# Nanobody variants against a urease accessory protein

The target is a urease accessory protein from Mycobacteriales.

Target sequence: MHTELRIDASRRRSPRITSVGGLAGRQTGPDTVHLIGTAATPLGGDTISVRISVAAGARLDVRSVAASLAMPGAAQRHSSAHWHVELGAGASLVFDPEPMVVVSDASHTVLNVIELEQDSDLWLRERVQIGRLDEVAGQWASSMHCDVGGTPLLRHRVELGEGTVAHDGLSAPMSMSSTLRYPDSRDSEVDLAGGTVRLALAGGGSLSTSVGHRLQPTR

Starting nanobody, numbered sequentially along the chain: EVKLVESGGGLVQPGGSLRLSCAASGFTVSDYEMGWYRQTPGKQRDLVADIDRGGSPDYGDSVKGRFTISRDNTKNTVYLQMNSLKPEDTAVYYCARFVIEGPYFAQYWGQGTQVTVSS

The predicted pose of the binder on its target:
């Protein structure tokens, strides 16, 4: 199944939401949209395309109602998603959906393309869990391409699950939480208490990442 | 500590003018969306004007053309020039800073300054 979702936020107006397929959005506050699963997706063979555009000076808060499940299909186990985020001048976005859980032997790949302006403000979190209790076979990969005013801020890829570099070279992490902040002038830091590493980006943001066996509760 | 201190309120006759100031400390005003809101007793705070991080202003319908928001980055101060004041402009005026804190939008307010328009 192919899913398309578009969210357009404008200054001092309700966001416009259009969708087809298994993912929809519902406005739940003045500047808040919750993502909602309307069918089982992603299954193996599914494709998902999401576009979020926040116009100049607008604010948008994007969350989801529940965790997403990536599941194998009858003939295929791989699904893919493309997320396109565009912030105009002075626009702000908080993007914090519930995690994705990759169940059974499903394989899911995400491409995030994020286009900011110099004076945009972004808080974007991506979370994944490989497997439910006692499951170990799933695979997940995410690429994140972020530009500010057409200049690269971040080019990043993470792979989890059996047969990936992280699985072979690290204690087989089964979960990841990462947060992209822009702007952020804080230095790089290892937070031993929280198990998080913040990396300062040359272009004036940060990427904070934690990996482990299970996702930790958020504060 | 983040602080917002409003000043410049007072009593003025209809048709008069006032200039409100919001002195900020603990942060740089040009790094944030800043705004002026007003509240009359028993009502919610209403937007008067805001200015985004890029310096683009926006206004509530009832004040457009009469009020002007501006900022002075060298003084770390946001202003509201109020012209052609009317009795219905009588309210407590608040300066606000909007910021993303963790996964949430947060709002920081000053203590307010009273504006009274009466003959």
């Amino acid at each position: 199944m192919h899913t398309e979702l578009r969210i357009d936020a404008s200054r001092r107006r309700s966001p416009r939401i259009t969708s087809v397929g298994g993912l929809a959005g519902r406005q739940t506050g003045p500047d808040t949209v919750h993502l909602i699963g309307t069918a089982a997706t992603p299954l193996g063979g599914d494709t998902i395309s999401v576009r979020i555009s926040v116009a100049a000076g607008a604010r948008l808060d994007v969350r989801s109602v529940a965790a997403s499940l990536a599941m194998p299909g009858a003939a295929q186990r791989h699904s893919s998603a493309h997320w396109h985020v565009e912030l105009g001048a002075g626009a702000s976005l908080v993007f914090d959906p519930e995690p994705m859980v990759v169940v059974s032997d499903a394989s899911h790949t995400v491409l995030n393309v994020i286009e900011l302006e110099q004076d945009s403000d972004l808080w974007l979190r991506e979370r994944v869990q490989i497997g439910r209790l006692d499951e170990v076979a799933g695979q997940w990969a995410s690429s994140m391409h972020c530009d500010v005013g057409g200049t690269p801020l971040l080019r990043h890829r993470v792979e989890l699950g059996e047969g990936t570099v992280a699985h072979d070279g690290l204690s087989a992490p089964m979960s990841m939480s990462s947060t992209l902040r822009y702007p952020d002038s804080r230095d790089s830091e290892v937070d031993l208490a929280g198990g998080t590493v913040r990396l300062a980006l040359a272009g004036g943001g940060s990427l904070s990442t934690s990996v482990g066996h299970r996702l930790q509760p958020t504060r | 500590e983040v602080k917002l201190v409003e000043s410049g309120g007072g009593l003025v006759q209809p048709g008069g003018s006032l200039r409100l100031s919001c002195a900020a400390s603990g942060f740089t005003v040009s790094d944030y969306e800043m705004g002026w809101y007003r509240q009359t007793p028993g009502k919610q705070r209403d937007l008067v004007a805001d200015i985004d991080r890029g310096g683009s202003p926006d206004y509530g319908d009832s004040v457009k053309g009469r009020f002007t928001i501006s900022r002075d980055n060298t003084k770390n101060t946001v202003y509201l020039q109020m012209n052609s004041l009317k009795p219905e402009d009588t309210a407590v005026y608040y300066c606000a800073r909007f910021v993303i804190e963790g996964p949430y939008f947060a709002q920081y307010w000053g203590q307010g300054t009273q504006v009274t328009v009466s003959s």

Every outcome below comes from scoring the interface of a predicted structure, so structures and outcomes alike are computed rather than measured.

## CDR3 against the target's strands

Trial 1 makes the change F105L in CDR3, where the binder's phenylalanine lies across target strand residues R59, L60, D61, S92, L93 and V94. The variant ranks far lower than the starting design, which remains the parent sequence. No reliable binding pose emerges. Leucine is also hydrophobic, so the patch probably needs the breadth and flat shape of the ring.

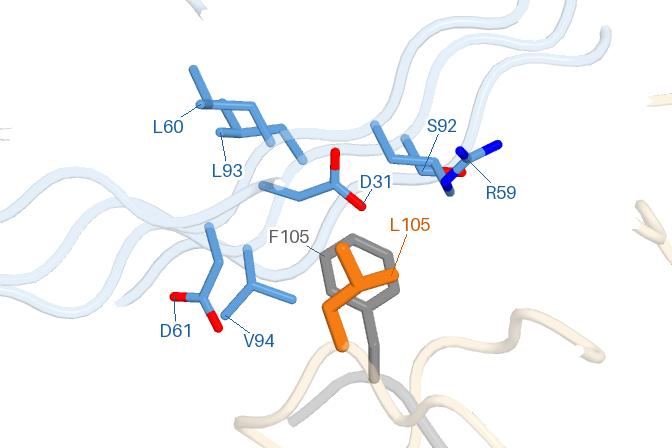
F105L near target R59, D61 and V94, with the old side chain in gray, the new one in orange and target residues in blue. The close-ups each come from a single predicted structure, whose polar contacts are dashed; some don't hold up in repeat predictions, and the text doesn't count them.

Trial 2, F105Q, replaces the same ring on the same strands with a polar amide. This change is predicted to be very harmful and is dropped. The complex cannot be modelled with confidence. Glutamine presumably covers less of the patch, and its amide is costly to bury without hydrogen-bond partners.

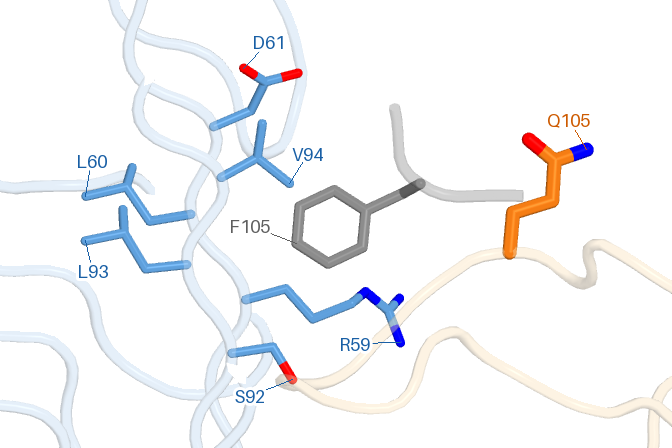
F105Q laid onto the parent's pose, beside target R59 to D61 and S92 to V94.

## CDR2 and the target's loops

Trial 3 tests I51D, at a CDR2 residue that has no consistent contact with the target. It ranks lower than the parent sequence, so isoleucine stays. The variant's placement is uncertain, and no direct contact explains the loss. This position usually points into the nanobody's own core, where a charge could disturb the support for CDR2.

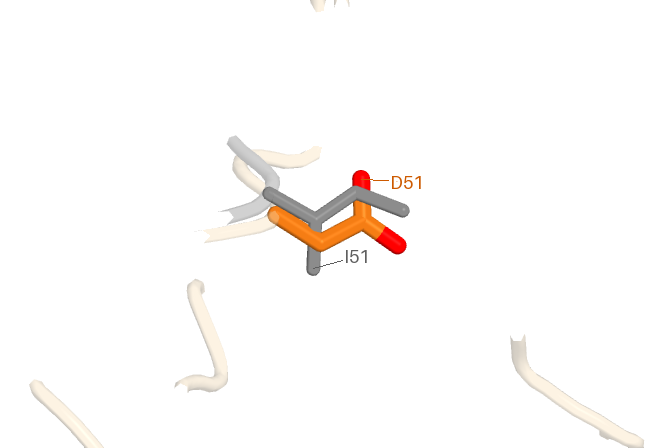
I51D in the binder, with no target residue close enough to be drawn.

Trial 4 combines two CDR2 changes, R53W/D58W. Binder R53 hydrogen-bonds to the backbone of target D119 and S120 and rests against D119 and P183, while binder D58 only grazes target R11 and R12. The pair is predicted to diminish binding sharply and is discarded. No dependable pose is found. Tryptophan may be unable to reproduce arginine's backbone bonds, but either bulky ring could be responsible.

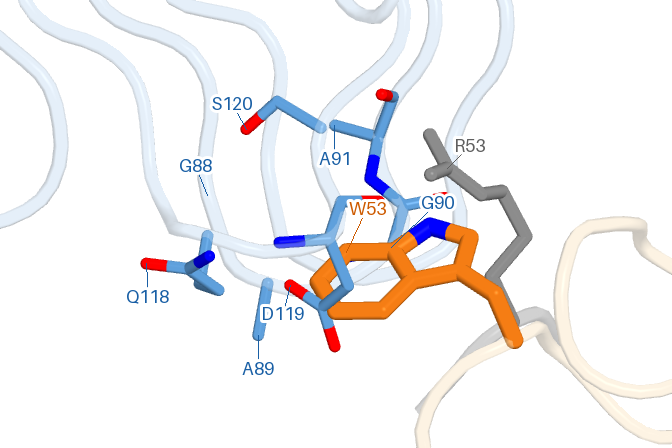
R53W superimposed on the parent's pose, near target G88 to A91 and Q118 to S120.

## The CDR3 tip and the CDR2 contacts

Trial 5 introduces G102N at the tip of CDR3, where the glycine's backbone forms a hydrogen bond with target W123. The result ranks far below the parent sequence, and glycine is retained. The nanobody has no well-defined position on the target. A side chain here may crowd the interface or resist a backbone turn that glycine makes easily.

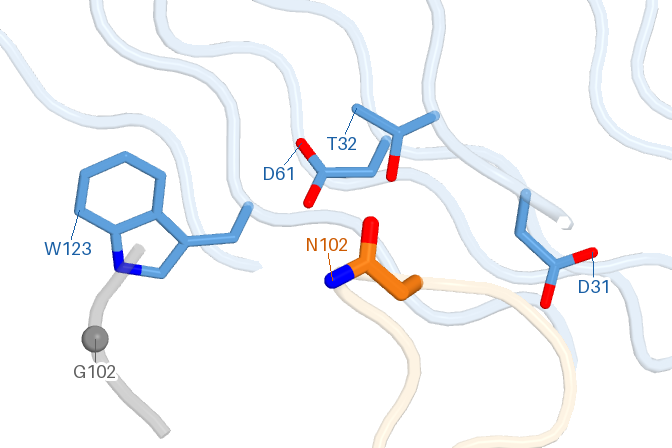
G102N overlaid on the parent's pose, with target D31, T32, D61 and W123.

Trial 6 makes the changes D52S/Y104R. In CDR2, binder D52 forms a salt bridge with target R11, and in CDR3, binder Y104 leans on target R63. Together they are predicted to be helpful, and both enter the parent sequence. The new S52 only brushes target R11, while the new R104 puts a positive charge near the similarly charged target R63. These contacts do not explain the gain, and neither change can be credited alone.

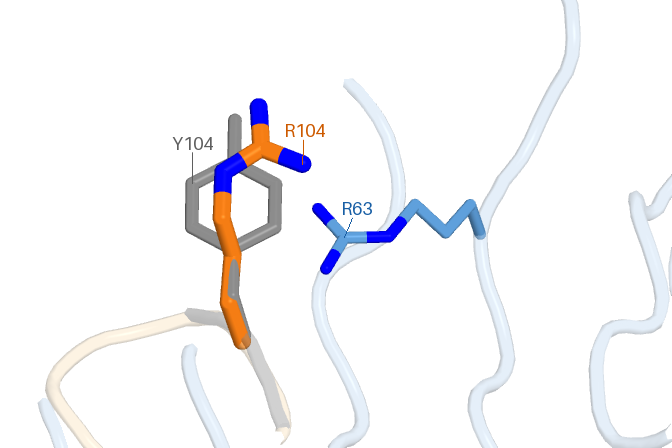
Y104R next to target R63.

Trial 7 is I100L. In the updated parent sequence, this CDR3 isoleucine sits among target V94, D121, W123 and R181, and its backbone hydrogen-bonds to R181. Predicted binding is greatly diminished, so the change is left out. No trustworthy arrangement of the complex results. Leucine has the same size but branches farther from the backbone, which suggests that exact shape matters here.

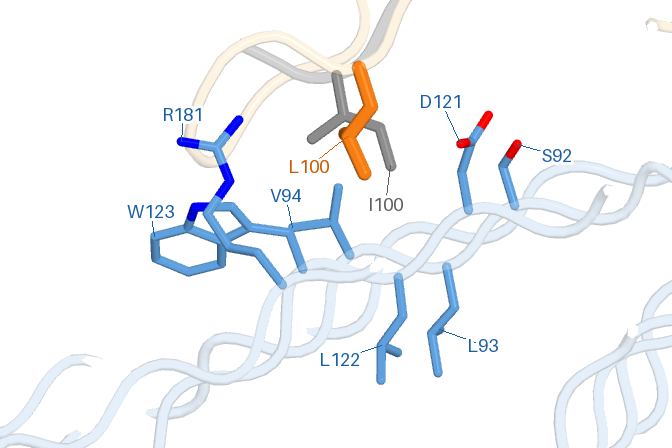
I100L among target V94, D121, L122, W123 and R181.

Trial 8, G102Y, puts an aromatic side chain on the CDR3 residue whose backbone bonds to target W123. It ranks much lower and is set aside. With the pose unresolved, there is no evidence of useful ring packing. As with asparagine, the likely difficulty is limited room or the loss of glycine's backbone freedom.

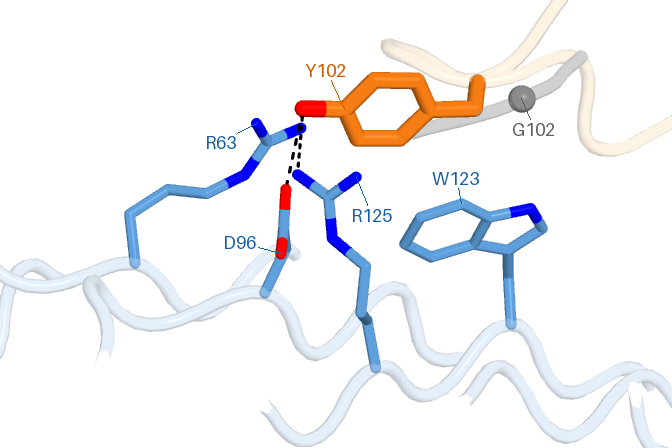
G102Y near target R63, D96, W123 and R125.

Trial 9 tests R53H in CDR2. The arginine lies against target D119 and P183 and donates a hydrogen bond to the backbone of target S120. Histidine is predicted to be strongly harmful, and the parent sequence keeps R53. The modelled complex is too uncertain to show new contacts. Shorter and mostly neutral, histidine probably cannot reach the same backbone or complement this acidic stretch of the target.

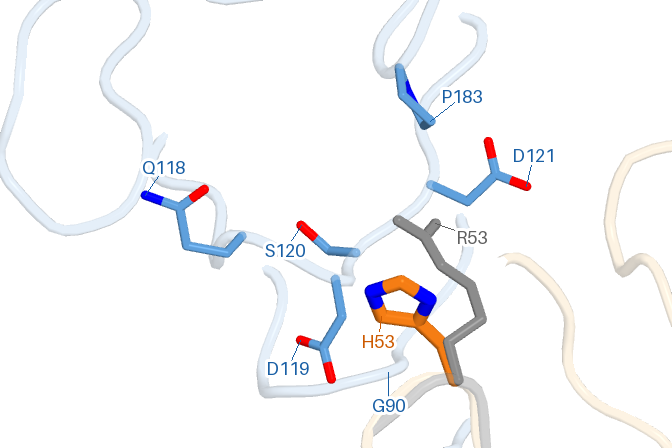
R53H placed on the parent's pose, beside target Q118 to D121 and P183.

## Around target R59 and R11

Trial 10 pairs E33D/S52N. Binder E33, in CDR1, makes a salt bridge with target R59, and binder S52 has only glancing contact with target R11. This variant ranks far lower than the parent sequence, and neither change is kept. It yields no convincing pose. The shortened acid or the added amide could fit poorly, and this trial alone cannot separate them.

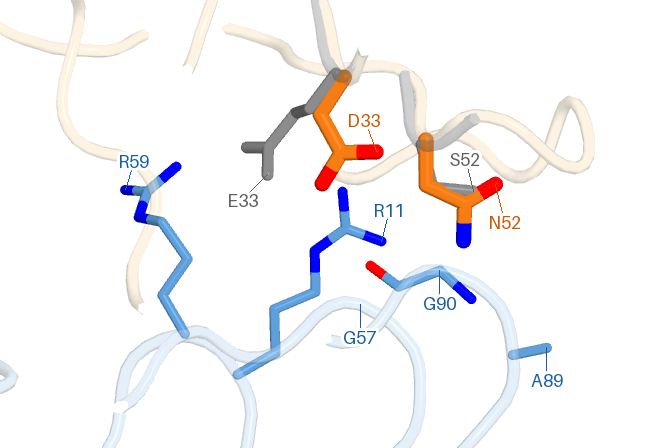
E33D/S52N laid onto the parent's pose, with target R11, G57, R59, A89 and G90.

Trial 11, E33A/I100L, removes the CDR1 acid that pairs with target R59 and alters the CDR3 side chain lodged against target V94, D121, W123 and R181. The combination is predicted to diminish binding severely and goes no further. No new contacts can be assigned reliably. Because I100L causes a large drop on its own, the result says little about alanine at binder position 33.

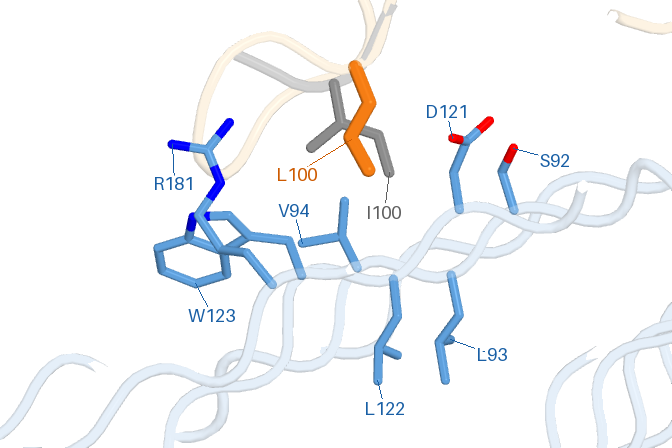
The I100L change of this pair, near target V94, D121, W123 and R181.

Trial 12 takes E33D by itself, shortening the binder's salt-bridge partner for target R59 by a methylene group. It ranks far lower, leaving the parent sequence unchanged. The pose is again uncertain, and E33D is enough to account for the drop in trial 10. One possibility is that aspartate holds its charge close to the backbone, where it is shielded from water yet poorly paired with the target.

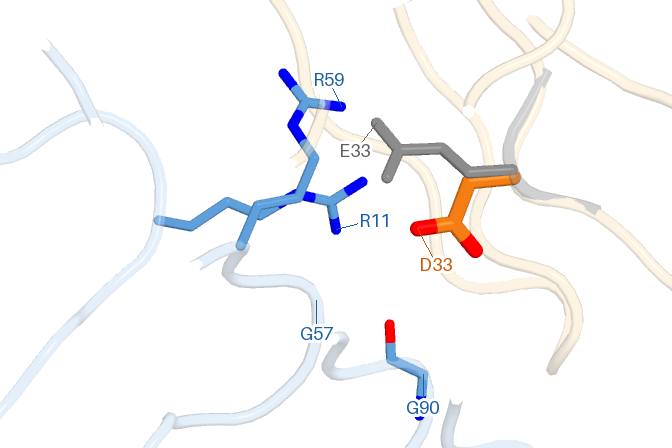
E33D overlaid on the parent's pose, near target R11, G57, R59 and G90.

Trial 13 makes the change S52F in CDR2, where serine scarcely reaches target R11. It is predicted to boost binding, and F52 joins the parent sequence. The ring settles against target R11, G57 and G90, and binder I100 gains contact with target L122. Glycines leave the target's backbone exposed, so a flat ring can plausibly cover surface that serine leaves open.

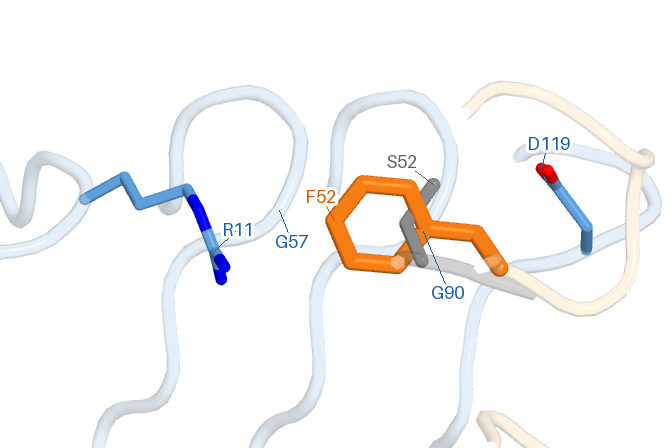
S52F beside target R11, G57, G90 and D119.

## CDR3 from base to tip, and neighboring CDR1

Trial 14 tests F98I at the base of CDR3, where the phenylalanine rests on target R59. The variant ranks lower than the parent sequence and is not carried forward. Isoleucine still touches target R59, but binder F52 loses contact with target G90, and binder R53 loses a hydrogen bond to the backbone of target Q118. The ring at 98 may therefore help set the angle at which CDR2 meets the target.

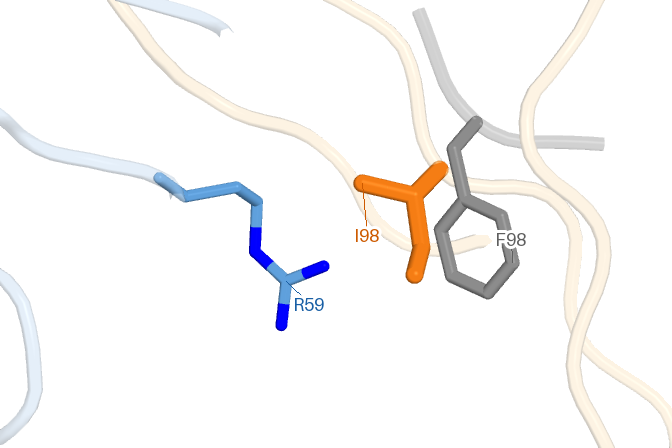
F98I against target R59.

Trial 15, G102L, adds an aliphatic side chain where the binder's backbone hydrogen-bonds to target W123. The change is predicted to be highly harmful and is dropped. No clear binding mode remains. Amide, aromatic and aliphatic replacements all fare alike, which points to a need for glycine's small size or flexibility.

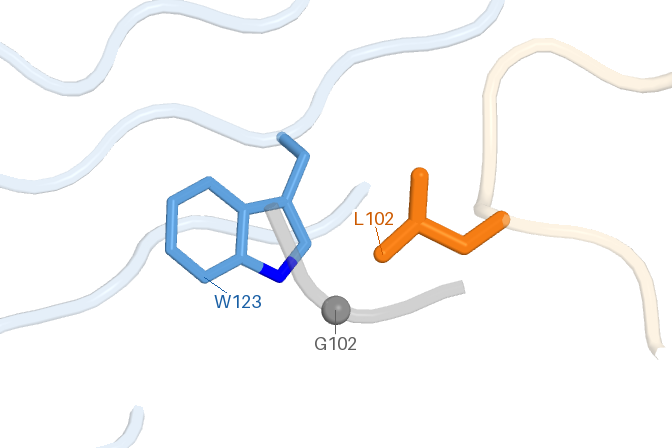
G102L superimposed on the parent's pose, beside target W123.

Trial 16 combines F98Y/I100E. Binder F98 contacts target R59, while binder I100 nestles among target V94, D121, L122, W123 and R181, with a backbone hydrogen bond to R181. The pair ranks much lower, so both original residues stay. The prediction does not settle on a pose. Glutamate in a largely nonpolar contact next to target D121 is a likely cause, although the tyrosine's effect is not isolated.

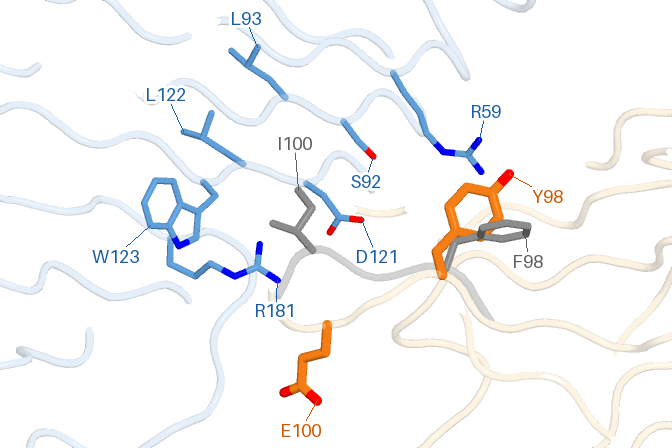
F98Y/I100E placed on the parent's pose, with target R59, D121, L122, W123 and R181.

Trial 17, E33S, replaces the CDR1 glutamate that forms a salt bridge with target R59. It ranks higher and becomes the parent sequence. Serine makes no lasting contact with the target, but binder F52 gains packing against target A89 and D119. In exchange, binder R53 loses a hydrogen bond to the backbone of target D119, and binder I100 and P103 lose packing against target R181 and D96, respectively.

A small neutral residue may let F52 seat more fully. Since the salt bridge is dispensable here, the aspartate result more likely reflects a badly placed charge than a missing bridge.

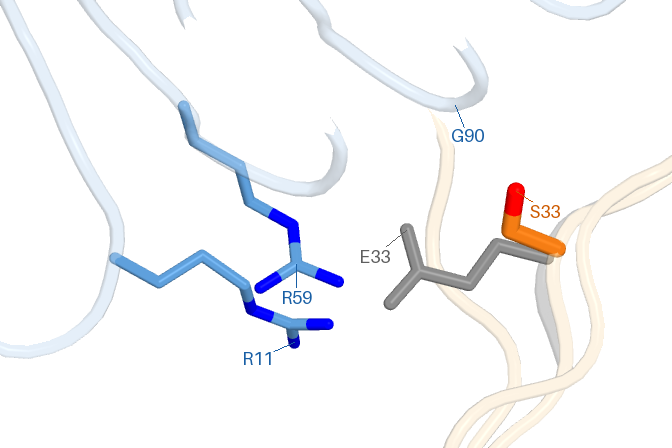
E33S near target R11, R59 and G90.

Trial 18 alters the CDR3 tip with G102V/P103L. The backbone of binder G102 hydrogen-bonds to target W123, while binder P103 lies against W123 and bonds through its backbone to target R63. The changes are predicted to diminish binding greatly, and neither is adopted. No credible pose is obtained. Replacing both glycine and proline probably reshapes the turn, although the other G102 variants suggest that losing glycine could suffice.

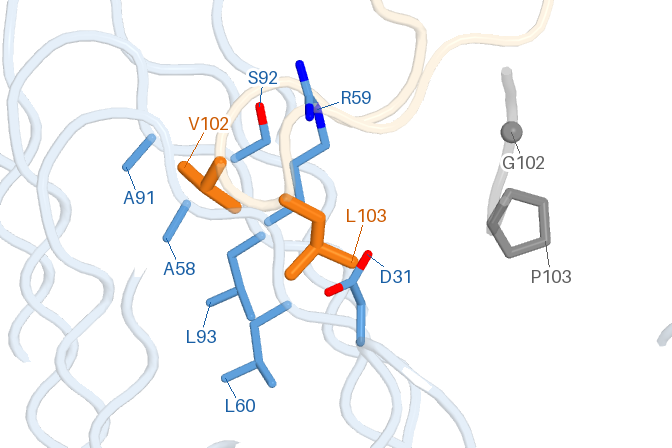
G102V/P103L laid onto the parent's pose, near target D31, A58 to L60 and A91 to L93.

## The whole interface

The best design is the variant from trial 17, which differs from the start by E33S/D52F/Y104R, with position 52 having passed through serine. It ranks far higher than the starting design, and its interface is predicted with confidence.

Final sequence: EVKLVESGGGLVQPGGSLRLSCAASGFTVSDYSMGWYRQTPGKQRDLVADIFRGGSPDYGDSVKGRFTISRDNTKNTVYLQMNSLKPEDTAVYYCARFVIEGPRFAQYWGQGTQVTVSS

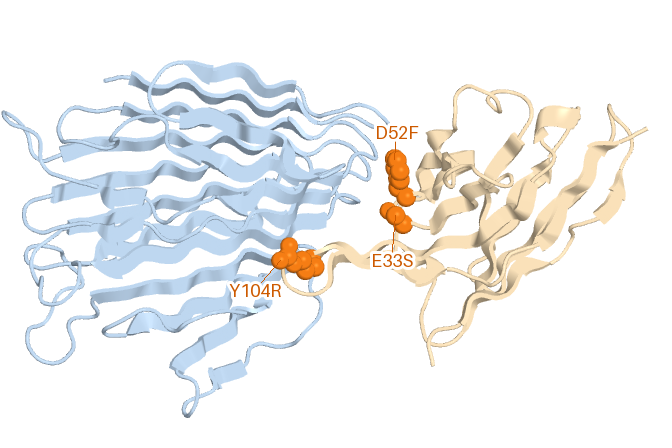
The whole final complex, with the target in pale blue, the binder in pale orange and the side chains that differ from the start as orange spheres.

## What this target wants from a binder

The predictions favor a closely fitted, hydrophobic CDR3 on the target's strands. Binder position 105 prefers phenylalanine, spread over target R59 to D61 and S92 to V94, and position 100 prefers isoleucine against target V94 and D121 to W123. Between them, binder G102 and P103 present backbone hydrogen bonds to target W123 and R63, although the proline is never changed alone. At binder position 98, phenylalanine is favored over isoleucine against target R59.

On the target's loops, the predictions favor an aromatic ring at binder position 52, covering target G57, A89, G90 and D119. They also favor arginine at 53, which in the final model bonds to the backbone of target Q118 and S120 and forms a salt bridge with target D121. Binder D50 and D58 pair with target R11, and framework L47 lies against it, but no trial isolates their contributions. Small, neutral serine is preferred to either acid at binder position 33. Binder R104 is accommodated near target R63, with no demonstrated benefit of its own.

The predictions argue against replacing binder G102, putting aspartate at 33 or 51, swapping R53 for histidine, or treating leucine as an equivalent of I100 or F105. At these last two positions, the target appears to need a matching shape as well as a hydrophobic side chain.